Reading a nanobody interface on nitrogen regulatory protein P-II

A helix lysine stands out at this site on nitrogen regulatory protein P-II from Rhodospirillaceae, offering a binder both a charged tip and a long hydrocarbon stem. Here a nanobody is mutated against that site, and each trial is compared with the parent sequence, the best design up to that point. All structures and changes in binding are computational predictions, not laboratory observations.

Target sequence: MANLYPEKLITIITTSMLEERLVRVFHERGTSGYTIVPARGAGSRGEQTGMDFDANILVKVVLPADRMDPVLGDLKRLIGQGHHLTIYVGDVAVIRPEKFTKPFGA

Starting nanobody: DVQLVESGGGLVQPGGSLRLSCAYSGSGFRVLALDWYRQAPGKERELVAGIGRFLGASADSTNYADSVKGRFTISRDSAKNTVYLQMNSLKPEDTAVYYCNAFVLRGNVIQAYWGQGTQVTVSS

Modelled complex:
């Protein structure tokens, strides 16, 4: 049997000013890991439009399925406060040697 | 695009009740959450109540701001594409513009949409 395990992927494009808040979300919700890179792109409100000039970041976070909804809830709260986030969701398969530990569901 | 239309606001005496409605329309999306926010003059917009079923859940869950628990009830009629906020035991402090907010999935992209708002005034 392959040791690939299904997980969720959230991709977030937003202002670098939110970086510390996003990292706090990821730590508090027990995600599997995240990567943050500087980014440029086009789009607004999820549509193809102009590009933001300032300090955007692209964040990719991998998490178990049962952590997806708590994280989405926190992102929704940021949007409700007036922050602009573009959020993509997806499925991935990962190799996980610690399948029997519960670092994400506990 | 998703369109949200709030209704049901008005003037009511303290202790009274109102029922707000938010009808949502459009195609090509799955609704993940529907929230009511409110904003009083000079204050920041605040979450009042939410209802939703995110990607991993099999049933809707609800949440409420502490200031409205026990007095307000959020509900959804998916067949009518409408979310409701039943507001009982209204207080002057509930006076605000109430906004509906939808958190939707379109393809693999999550987007938020806002309604235009409906005024609720609680006064003698």

Numbering runs sequentially along each chain and follows no antibody scheme. The lysine, target K76, forms a salt bridge with binder D35 and touches binder A33, F54 and F103. The CDR2 backbone hydrogen-bonds to target D69 on the same helical face, while CDR3 pairs with a target strand at I87 and V89.

Trial 1 is L105F, in CDR3. Its predicted effect on binding, judged against the parent sequence, is a reduction. The leucine only grazes target V89, whereas the phenylalanine packs against it. The added contact does not explain the loss.

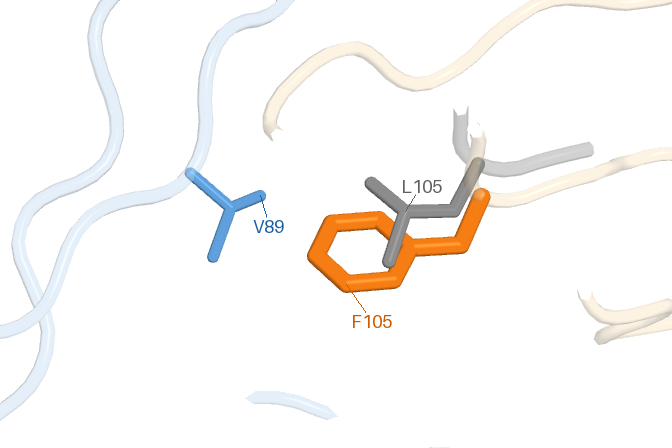
L105F beside target V89, with the old side chain gray, the new one orange and the target residue blue. Here and below, any dashes link polar atoms that lie close in one sampled model; a bond that most other predictions lack is treated as absent in the text.

Trial 2 is D35E, in CDR1. For this variant, computed affinity falls steeply. The aspartate pairs with target K76, but the glutamate variant cannot be placed reliably, so its contacts are unknown. Since the charge is unchanged, the extra length may be the difficulty.

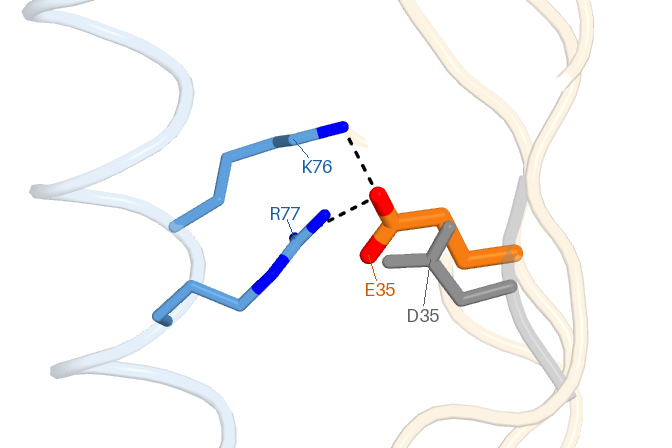
D35E with target K76 and R77.

Trial 3 is G56Y, in CDR2. Once it is in the sequence, affinity is expected to be higher. Glycine offers only a backbone hydrogen bond to target D69. Tyrosine keeps that bond, lies against target K8, M68 and D69, and hydrogen-bonds to K8. A ring with a polar tip plausibly suits this patch of mixed greasy and charged groups. G56Y joins the parent sequence.

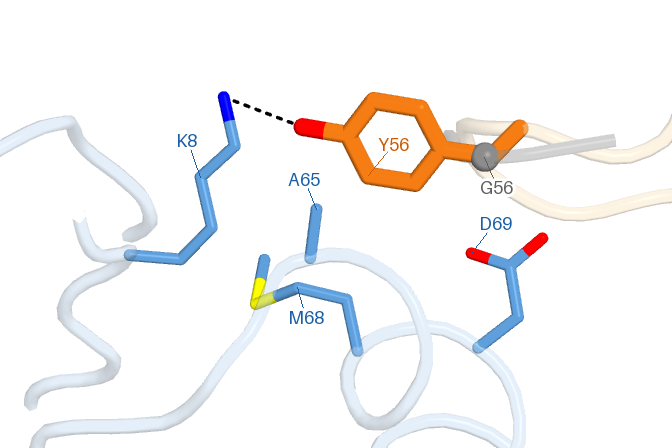
G56Y among target K8, A65, M68 and D69.

Trial 4 is N108G, in CDR3. As far as binding goes, it is predicted to be detrimental. Both residues pair with target V89 through the backbone, but the asparagine also packs on V89 and hydrogen-bonds to its backbone through the side chain. Losing that reinforcement probably loosens the pairing.

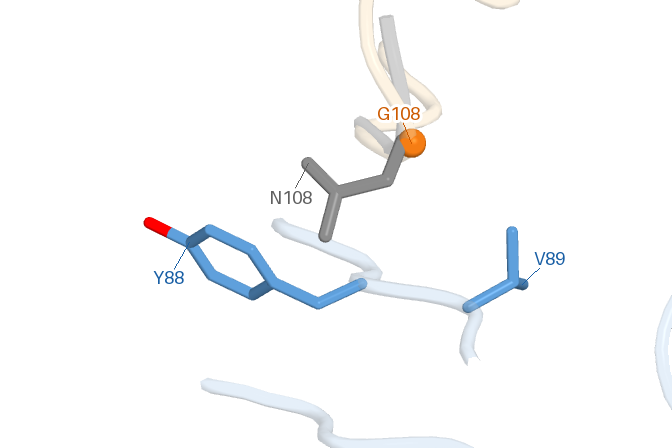
N108G next to target Y88 and V89.

Trial 5 is L105I, and its modelled effect on binding is neutral. Isoleucine, like leucine, scarcely reaches target V89. Rearranging a side chain of the same size seems to matter little at this fringe of the interface, and the leucine stays.

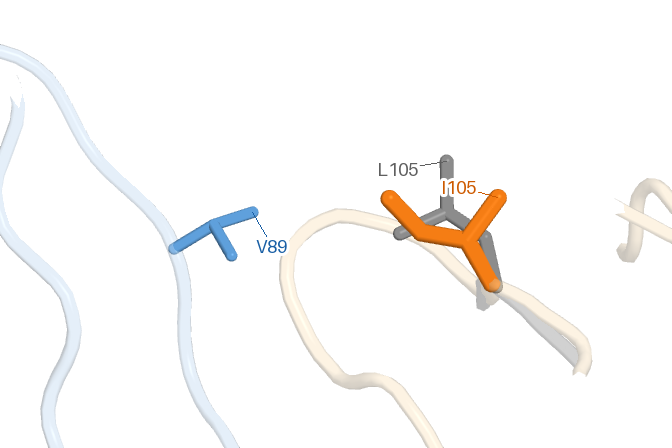
L105I near target V89.

Trial 6 is A112V, in CDR3. Predicted affinity stays about level with the parent sequence. Either side chain rests on target I79. Elsewhere, binder I110 gains contact with target V89 as binder L55 loses it, and binder F103 leaves target I79 and I87. The extra bulk appears to redistribute packing without net benefit, and the mutation is not kept.

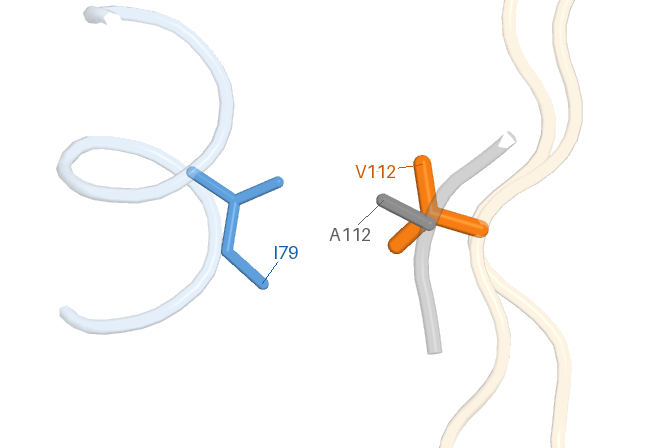
A112V with target I79.

Trial 7 is L55V, in CDR2. With it in place, expected affinity is lower. The backbone hydrogen bond to target D69 survives, but the leucine's packing on target L72 and V89 disappears. Valine is probably too short to reach this hydrophobic surface between helix and strand.

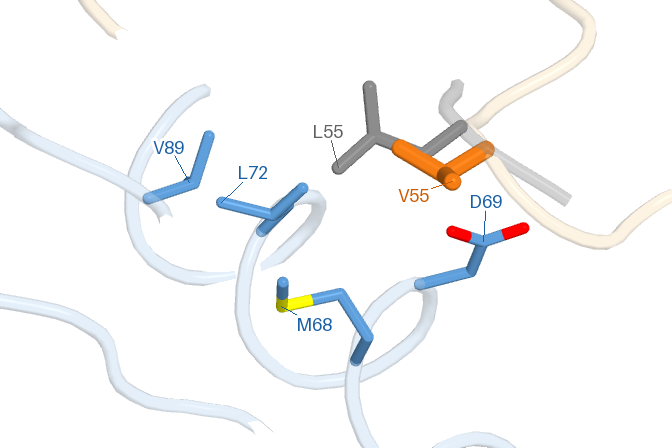
L55V with target M68, D69, L72 and V89.

Trial 8 is F54N, also in CDR2, and it is computed to be detrimental to binding. The phenylalanine spreads across target D69, L72, G73 and K76, while the asparagine touches only D69. Binder I110 also picks up target V89, and binder F103 loses target I87. A small polar amide seems a poor substitute for a broad ring lying along the helix.

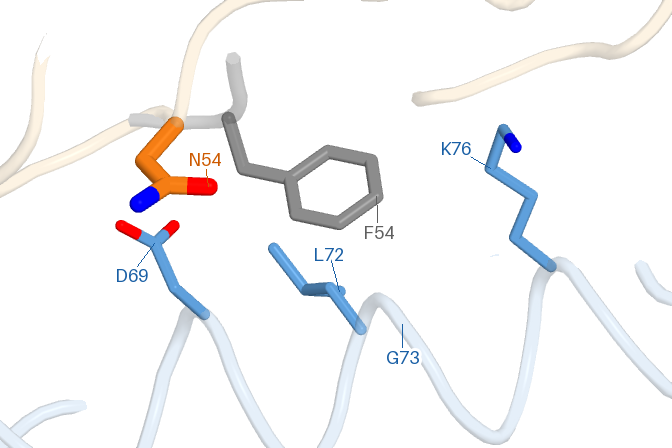
F54N facing target D69, L72, G73 and K76.

Trial 9 is A112G. Its predicted effect on binding is an improvement. Glycine gives up most of the alanine's contact with target I79, yet binder F103 now reaches target L72, and binder Q111 packs against and hydrogen-bonds to target T86. Glycine's backbone freedom, which neither alanine nor valine has, may let its CDR3 neighbours settle closer. A112G is carried forward alongside G56Y.

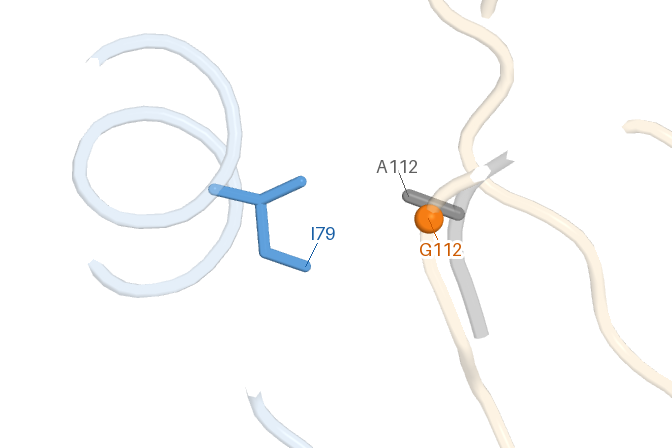
A112G beside target I79.

Trial 10 puts D35E into this updated parent sequence, and computed affinity falls. This time the glutamate can be placed: it keeps the salt bridge to target K76 and packs against it, while binder Y56 gains packing on target K8. These contacts do not account for the decline, though the longer side chain may have to bend awkwardly to make the same bridge.

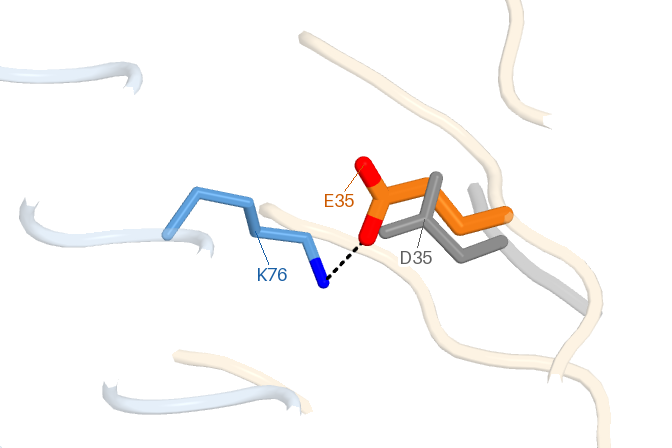
D35E with target K76.

Trial 11 is I110V, in CDR3. After this mutation, affinity is expected to be lower. Valine retains the backbone pairing and packing with target I87 but no longer touches target L72. The missing methyl group is likely what lets isoleucine span from strand to helix.

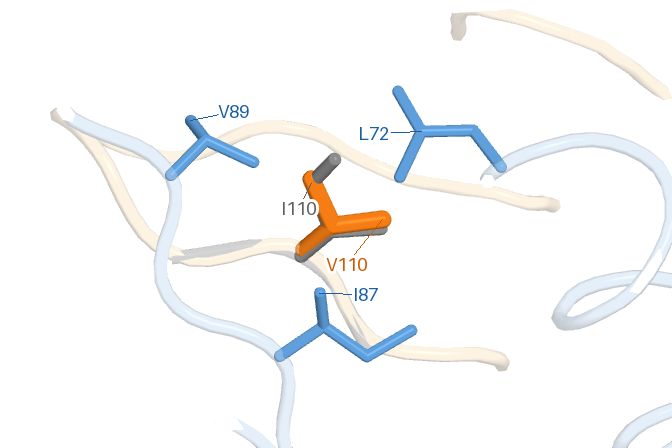
I110V with target L72, I87 and V89.

Trial 12 is A33P, in CDR1. For binding, it is modelled as detrimental. Proline sits against target K76 as alanine does, binder N101 adds hydrogen bonding to that lysine, and binder Y56 adds packing on target K8. The contacts leave the loss unexplained. Proline's constrained backbone and missing amide hydrogen may fit poorly here.

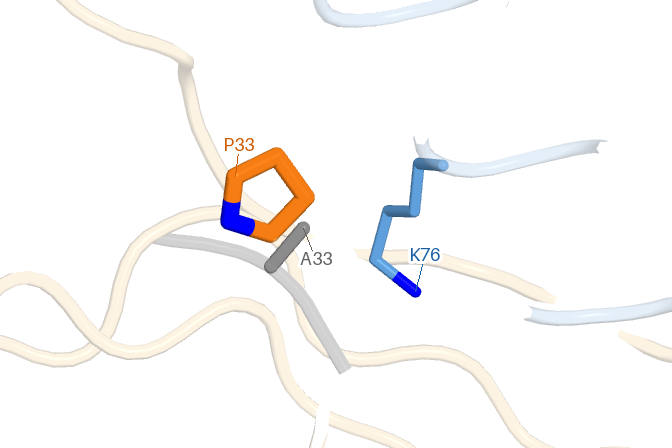
A33P beside target K76.

Trial 13 is A33V, whose predicted effect on binding is neutral. Valine preserves the contact with target K76, and binder Y56 again gains packing on target K8. Modest bulk thus seems tolerated, which points to the backbone as proline's problem. The parent sequence keeps alanine.

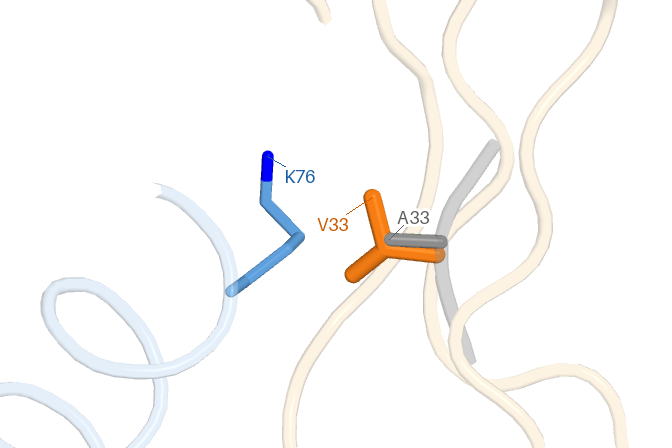
A33V beside target K76.

Trial 14 repeats L55V, now with A112G present. Modelled affinity falls. As before, valine holds the backbone bond to target D69 and loses target L72 and V89. The same result in both backgrounds supports the idea that leucine's reach matters.

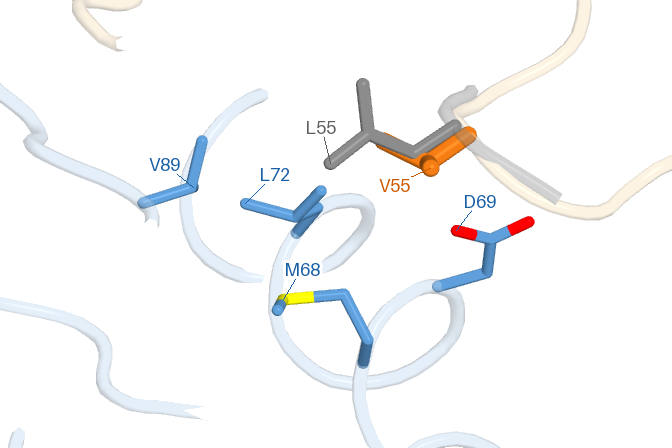
L55V among target M68, D69, L72 and V89.

Trial 15 is V104I, in CDR3. With it in the sequence, expected affinity is essentially unchanged. Neither residue makes lasting contact with the target, which may explain the indifference, although binder I110 loses its packing on target I87. The mutation is not retained.

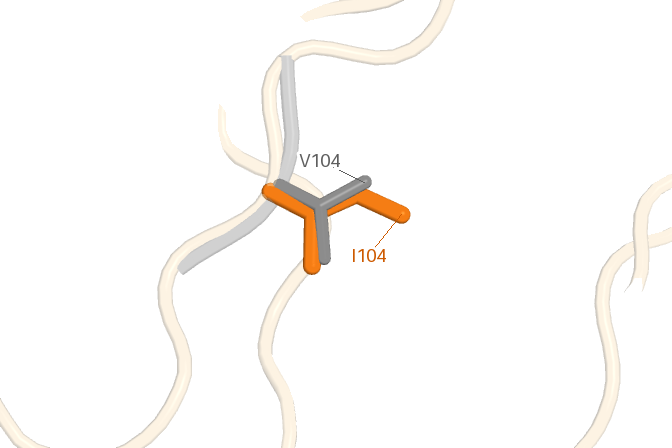
V104I, with no target residue close enough to be drawn.

Trial 16 is N108E. As far as binding goes, it is predicted to be detrimental. Like glycine, glutamate keeps the backbone pairing with target V89 but loses the asparagine's packing and side-chain hydrogen bond. An amide can donate a hydrogen bond, whereas a carboxylate cannot and glycine has no side chain, so a missing donor could explain both results.

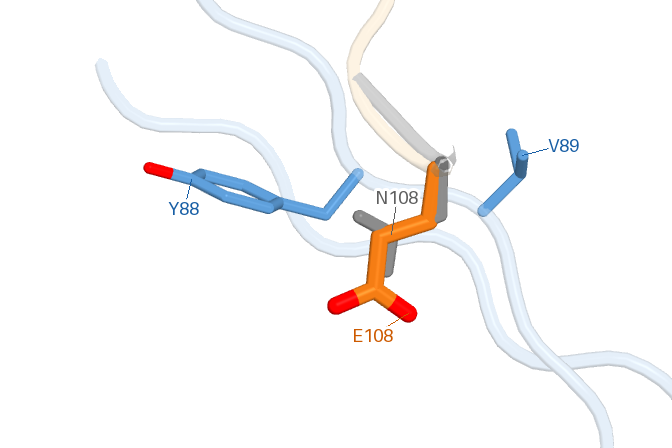
N108E next to target Y88 and V89.

The best design overall is G56Y/A112G. It is predicted to bind far better than the starting nanobody, and its interface is modelled with confidence.

Final sequence: DVQLVESGGGLVQPGGSLRLSCAYSGSGFRVLALDWYRQAPGKERELVAGIGRFLYASADSTNYADSVKGRFTISRDSAKNTVYLQMNSLKPEDTAVYYCNAFVLRGNVIQGYWGQGTQVTVSS

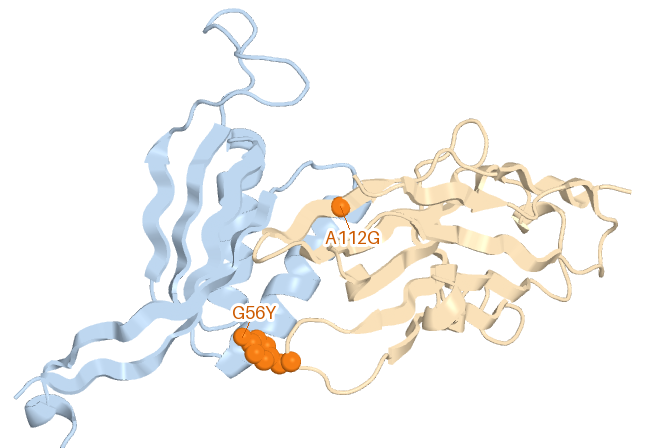
The whole final complex, with the target pale blue, the binder pale orange and the G56Y/A112G changes as orange spheres.

The predictions favor a binder that covers the target's helical face while pairing with the adjacent strand. Around target K76, they favor the short acid at binder position 35 and alanine or valine at 33. In CDR2, they favor a broad ring at 54, leucine at 55 to reach target L72 and V89, and tyrosine at 56 to engage target K8 and M68, with the loop's backbone bonded to target D69. In CDR3, they favor asparagine at 108 against target V89, isoleucine at 110 spanning target I87 and L72, and glycine at 112, which appears to help binder F103 and Q111 engage.

The changes they disfavor in the binder are shorter hydrophobic side chains at 55 and 110, a small polar residue at 54, glutamate at 35, proline at 33, phenylalanine at 105 and loss of the amide at 108. Isoleucine at the peripheral positions 104 and 105 makes little predicted difference.